User: The target is a glutamyl-tRNA amidotransferase from Mycolicibacterium, possibly just one domain of it, and the binder is a 66-residue minibinder.

Target: MTETEQRVPADRWRAELRKRLLVARKNRDALRTSVLRSVLSAVDNAETPGGPIPQAGAIADSAAGLGVAEVARRVLTDDEIRLVVRREIDDRLGAAEQLEAVQPERTIMLRDEARIVAAILAEV

Starting binder: MSDRAVEILFEILRGGQVNRMLLDLVREMFEEAVRRGELTPEQEREMRRALEEAERRVAEREARAQ

The predicted pose of the binder on its target:
């Protein structure tokens, strides 16, 4: 069956992230659980109209009045997903830097989360 | 929360590097400070306004970007 040869990078990433999430939940690792949920959300958001804007398509303009108001989901490449995941790292490190003088305990957690995401990015 | 901490949060909110994550974190810190009675009424008003302005900028950036 040639249809099963299609591989959508986002589906592969979600499967890997969900596997790790299950392990984190079984281990009662609250920090890792929270981080993995955030990364999963970031991948999902990148695929939807509320996330990164897909390139404007003629179908989105012309097909809007033909009945089903489904908005096309973007098909992300592996490189695009890695950029989404990298942004999760950079956002946490940037926030830690900005908040260090105000709330050091929160910055420790942010840096730990960034390390967790960096490890995932290296392993997937 | 000290007056210096309030000034740092205000600078973050007006800065060009504020994104959704940092905005949410600052909002949480502000709400906790309000619950603890750690802000003057003037500081609270000023911070609410800064949070609203930062929210508009972040939301516009998100809509424009994707």
């Amino acid at each position: 069956m040639t249809e099963t040869e299609q591989r959508v990078p986002a589906d592969r990433w979600r499967a890997e992230l969900r596997k790790r999430l299950l392990v984190a939940r079984k281990n009662r690792d609250a920090l890792r659980t929270s981080v993995l949920r955030s990364v999963l959300s970031a991948v999902d958001n990148a695929e939807t109209p509320g996330g990164p804007i897909p390139q404007a398509g003629a179908i989105a303009d012309s097909a809007a009045g033909l009945g089903v108001a489904e908005v096309a989901r973007r098909v992300l490449t592996d490189d695009e997903i890695r950029l989404v995941v990298r942004r999760e790292i950079d956002d946490r490190l940037g926030a830690a830097e900005q908040l260090e003088a105000v709330q050091p305990e929160r910055t420790i957690m942010l840096r730990d989360e960034a390390r967790i995401v960096a490890a995932i990015l290296a392993e997937v | 929360m000290s007056d210096r901490a309030v000034e740092i949060l205000f600078e973050i909110l007006r800065g060009g590097q504020v994104n959704r994550m940092l905005l949410d974190l600052v909002r949480e810190m502000f709400e906790e400070a309000v619950r603890r009675g750690e802000l003057t009424p003037e500081q609270e008003r000023e911070m609410r306004r800064a949070l609203e302005e930062a929210e508009r900028r972040v939301a516009e950036r998100e809509a424009r970007a994707q």

What is the site like?

Reply: It is a largely helical target surface, with nonpolar Ala95, Leu99, Val102 and Leu110 among polar Asp91, Arg92, Gln98, Gln103 and Arg106. The binder covers it with its first two helices. All structures and outcomes here come from computation, not from measured binding. Each trial edits the template, meaning the best binder so far.

User: The first trial is Ile8Val. In helix 1, Ile8 rests against the target's Val102.

Reply: It underperforms in silico. Val8 still reaches Val102, but the binder's Leu9 no longer does. The smaller side chain probably supports this nonpolar patch less well.

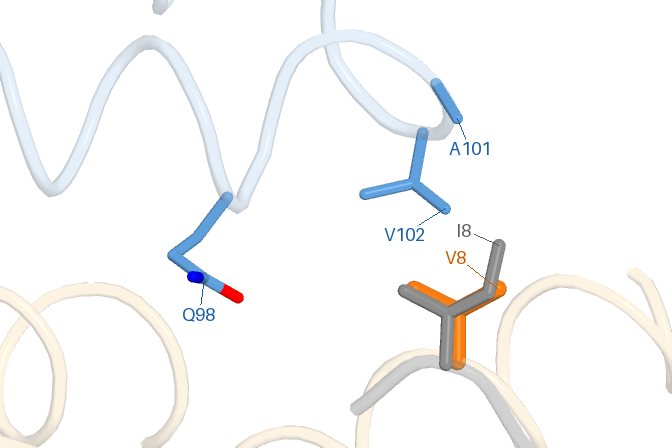
Ile8Val near the target's Gln98 and Val102, with the old side chain gray, the new one orange and target residues blue. These views use one predicted model apiece and draw its polar contacts as dashes; some don't hold up in repeat predictions, and the text doesn't count them.

User: What about Leu22Phe? In helix 2, Leu22 lies against the target's Ala95, Gln98 and Leu99.

Reply: This edit underperforms the template. Phe22 keeps those partners, but contacts elsewhere rearrange, and the binder's Met29 loses Val102. The ring may be too bulky to fit without disturbing its neighbors.

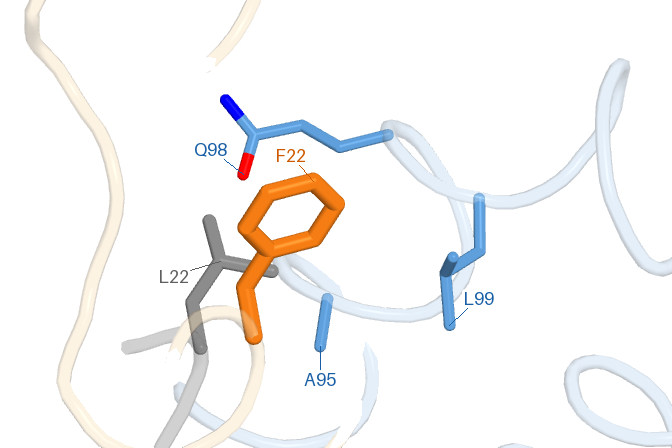
Leu22Phe with the target's Ala95, Gln98 and Leu99.

User: And Leu25Phe/Ala63Phe? Leu25 meets the target's Leu99, Arg106 and Leu110, while Ala63 in helix 3 has no steady contact.

Reply: The pair underperforms badly, with no reliable binding mode predicted. Crowding at position 25, central to the interface, is plausible, but neither edit is tested alone.

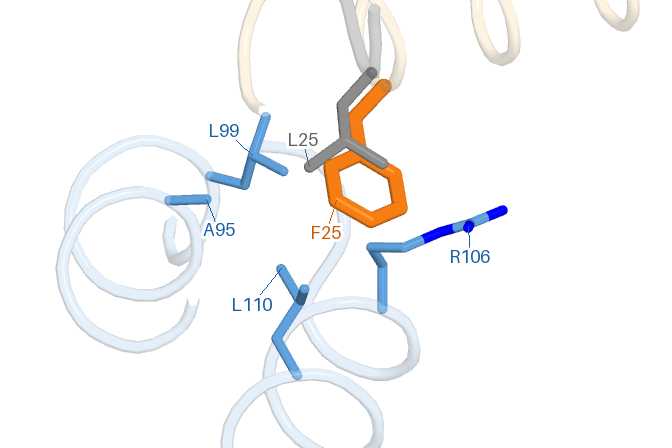
Leu25Phe with the target's Leu99, Arg106 and Leu110.

User: Next is Met21Glu. Early in helix 2, Met21 leans on the target's Asp91 and Arg92.

Reply: In silico it underperforms by a wide margin and cannot be placed with confidence. Although Arg92 might seem a good partner, glutamate likely sacrifices nonpolar packing and brings negative charge close to Asp91.

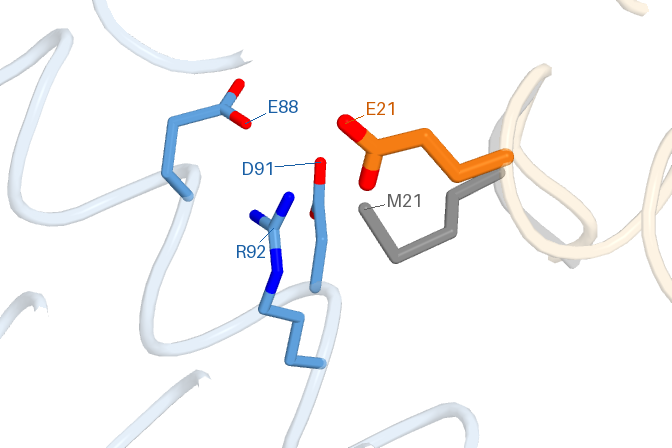
Met21Glu, laid onto the template's pose, with the target's Glu88, Asp91 and Arg92.

User: How does Met21Ile fare against the same target residues?

Reply: It roughly matches the template, so Met21 stays. Ile21 also packs against Asp91 and Arg92, suggesting that another nonpolar side chain can do the job.

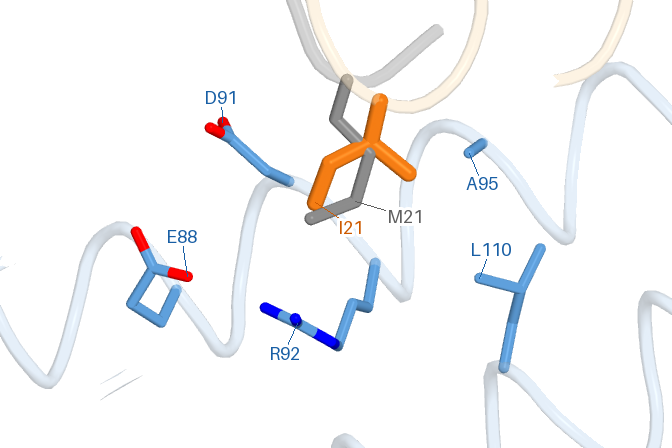
Met21Ile with the target's Asp91, Arg92, Ala95 and Leu110.

User: Consider Asn19Pro/Met21Phe. Asn19, in the loop before helix 2, hydrogen-bonds to the target's Asp91, which Met21 also touches.

Reply: The result is about even, and neither edit is kept. Pro19 trades the hydrogen bond for packing, and Phe21 extends to Ala95 and Leu110. The pose shifts, with the binder's Leu22 losing Gln98 and Leu99, so gains and losses may cancel.

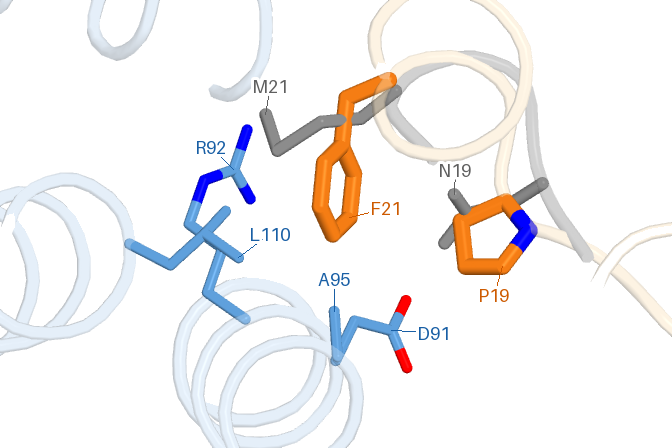
Asn19Pro/Met21Phe, with the old binder laid onto the new pose, near the target's Asp91, Arg92, Ala95 and Leu110.

User: What does Leu9Val do? In helix 1, Leu9 touches the target's Val102.

Reply: It performs much like the template, which stays. Val9 makes no steady target contact, so the leucine's packing apparently contributes little.

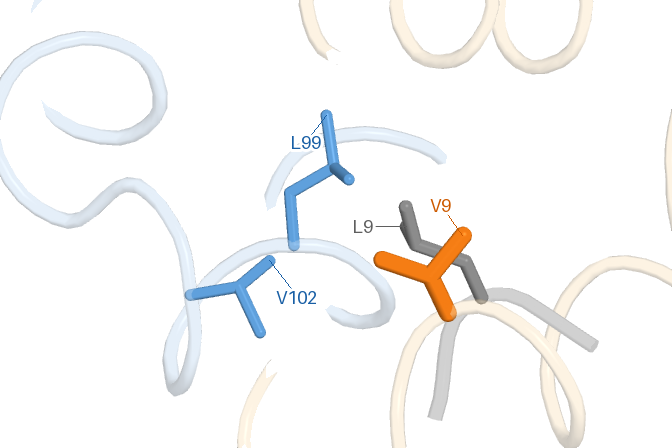
Leu9Val with the target's Leu99 and Val102.

User: Then comes Ala5Val/Gln66Asn. Ala5 in helix 1 grazes the target's Val102, and the terminal Gln66 rests on its Gly51.

Reply: Together they underperform in silico. Val5 now packs against Val102, while Asn66 only brushes Gly50 and Gly51. The binder's Leu9 loses Val102 and Met29 loses Leu99. Added bulk at position 5 may displace them, but this trial cannot separate the edits.

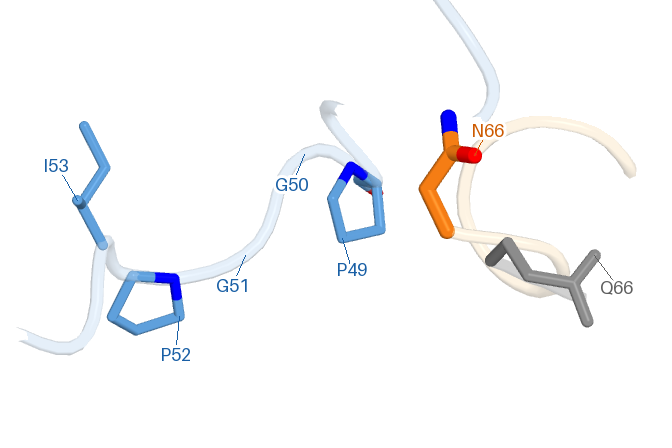
Gln66Asn with the target's Gly50, Gly51 and Ile53.

User: And Glu28Tyr/Ala63Ile? Glu28 in helix 2 forms a salt bridge with the target's Arg106, and Ala63 has no regular partner.

Reply: This variant underperforms. Tyr28 lies against Arg106 but cannot pair with its charge, and Ile63 finds no steady contact. The missing salt bridge is the likely cost, though Ile63 could contribute.

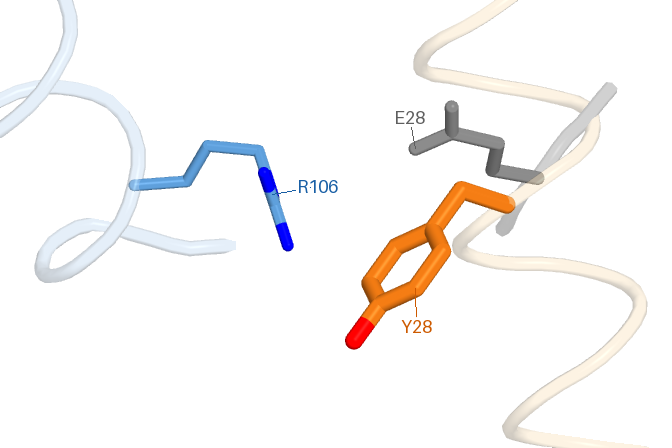
Glu28Tyr with the target's Arg106.

User: What about Ile12Asp/Leu22Ala? Ile12 in helix 1 contacts the target's Gln98, as does Leu22, which also covers Ala95 and Leu99.

Reply: They underperform severely, leaving no trustworthy pose. One edit introduces charge at a packing position and the other removes most of a nonpolar side chain. Either could be responsible.

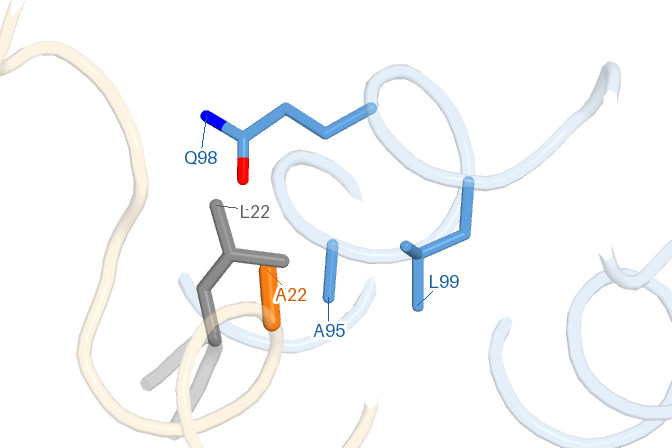
Leu22Ala with the target's Ala95, Gln98 and Leu99.

User: Next is Met29Ile. In helix 2, Met29 sits against the target's Leu99, Val102 and Gln103.

Reply: It outperforms in silico and becomes the template. Ile29 keeps Leu99 and Gln103 and exchanges Val102 for Arg106, while the binder's Ala5 settles onto Val102. The shorter, less flexible side chain may let the helices seat more closely.

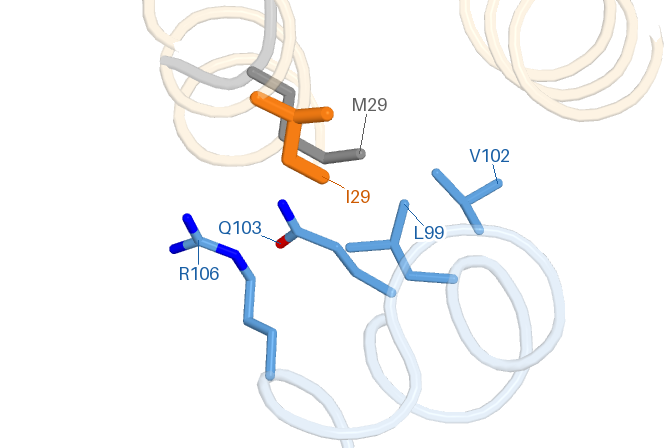
Met29Ile with the target's Leu99, Val102, Gln103 and Arg106.

User: How about Leu9His/Met21Phe? Leu9 touches the target's Val102, and Met21 its Asp91 and Arg92.

Reply: The combination outperforms the template, and both edits carry forward. His9 packs against Val102 and Gln103 and hydrogen-bonds to the latter. Phe21 adds Ala95 and Leu110, and the binder's Gln66 gains a hydrogen bond to the Gly50 backbone. A polar partner and wider nonpolar coverage could both help, but their shares are unknown.

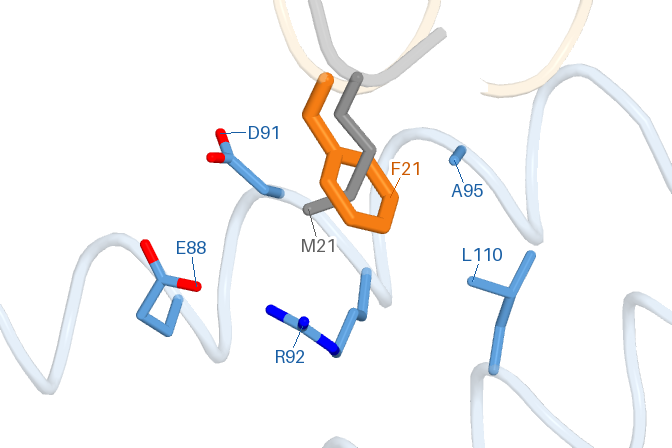
Met21Phe with the target's Asp91, Arg92, Ala95 and Leu110.

User: What does Gln66Asn do alone? Gln66 now packs against the target's Gly50 and hydrogen-bonds to its backbone.

Reply: Performance is essentially level, so Gln66 stays. Asn66 only skims Gly50 and Gly51, suggesting that the hydrogen bond matters little. This also points toward Ala5Val in the earlier pair, although the template has since changed.

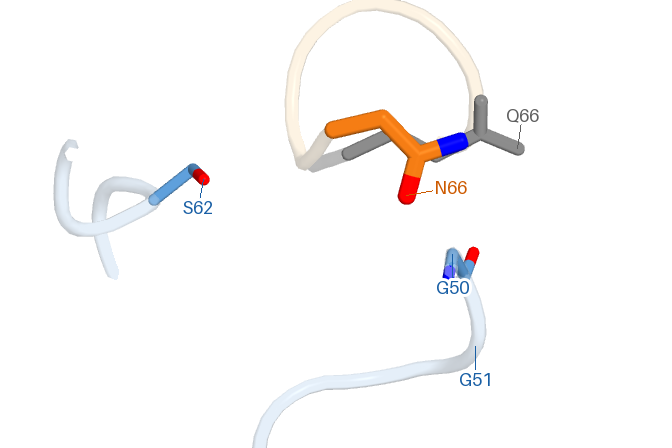
Gln66Asn with the target's Gly50 and Gly51.

User: And Phe21His? Phe21 spans the target's Asp91, Arg92, Ala95 and Leu110.

Reply: Histidine underperforms in silico. It retains Asp91 and Arg92 but loses Ala95 and Leu110, and the binder's Ala5 slips off Val102. A smaller, more polar ring seems less suited to that nonpolar surface.

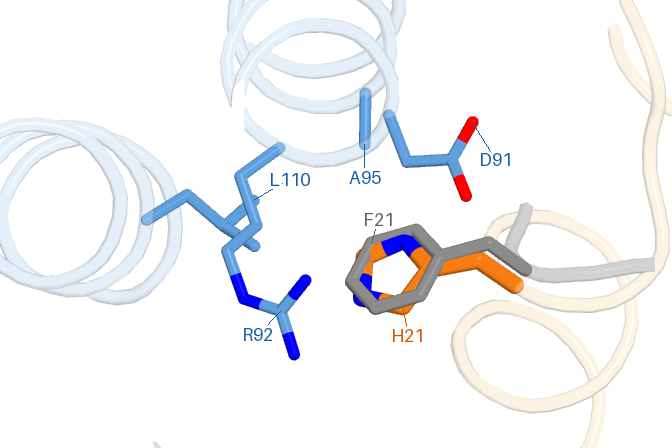
Phe21His with the target's Asp91, Arg92, Ala95 and Leu110.

User: What about Gln66Ser, at the residue that hydrogen-bonds to the target's Gly50?

Reply: It comes out on par with the template and is not kept. Ser66 has no steady target contact, again implying that this terminal interaction is dispensable.

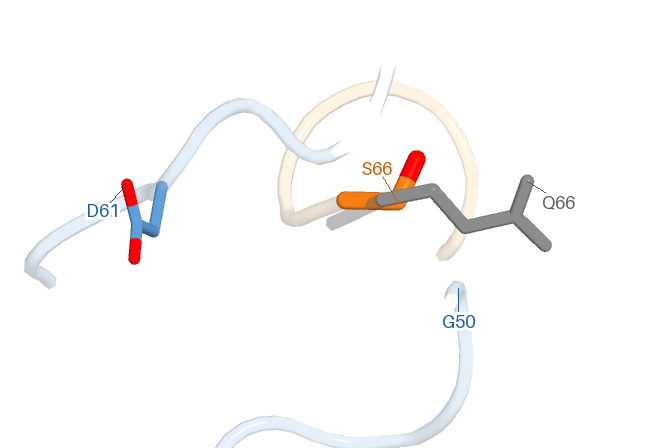
Gln66Ser with the target's Gly50 and Asp61.

User: And Phe21Glu/Ile29Leu? Phe21 covers the target's Asp91, Arg92, Ala95 and Leu110, while Ile29 meets Leu99, Gln103 and Arg106.

Reply: The pair underperforms heavily, with no dependable pose. Glu21 is the likelier cause, since glutamate there has the same effect alone in the starting binder. Leu29 cannot be judged separately.

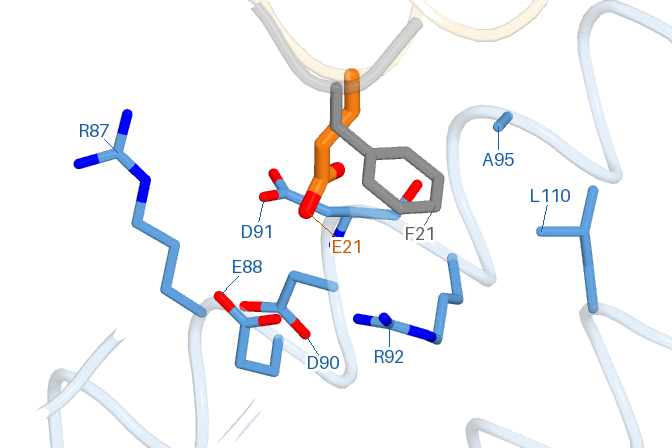
Phe21Glu, laid onto the template's pose, with the target's Asp91, Arg92, Ala95 and Leu110.

User: Which design is best overall?

Reply: The one carrying Leu9His/Met21Phe/Met29Ile. It far outperforms the start in silico, and its interface is predicted with confidence.

Final binder: MSDRAVEIHFEILRGGQVNRFLLDLVREIFEEAVRRGELTPEQEREMRRALEEAERRVAEREARAQ

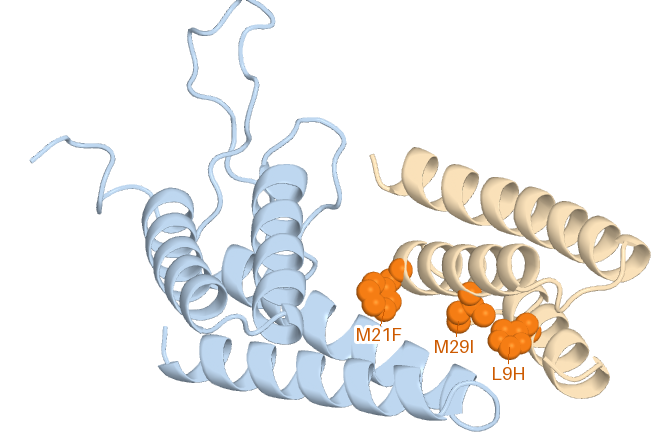
The final complex, with the target pale blue, the binder pale orange and side chains that differ from the start as orange spheres.

User: What does this target want from a binder?

Reply: The predictions favor a nonpolar face on binder helix 2, with Phe21, Leu22, Leu25 and Ile29 covering the target's Ala95, Leu99 and Leu110. Isoleucine is preferred to methionine at 29, and leucine to phenylalanine at 22. On helix 1, they favor Ile8 and probably a small residue at 5 against the target's Val102, with Ile12 beside Gln98.

Around that core, the best model pairs the binder's His9 with Gln103, Asn19 with Asp91 and Glu28 with Arg106, though no trial isolates these polar interactions. Position 66 appears tolerant.

The predictions argue most clearly against glutamate at 21, and also against histidine there. On the weaker evidence of paired edits, they discourage phenylalanine at 25, aspartate at 12, alanine at 22 and giving up the negative charge at 28.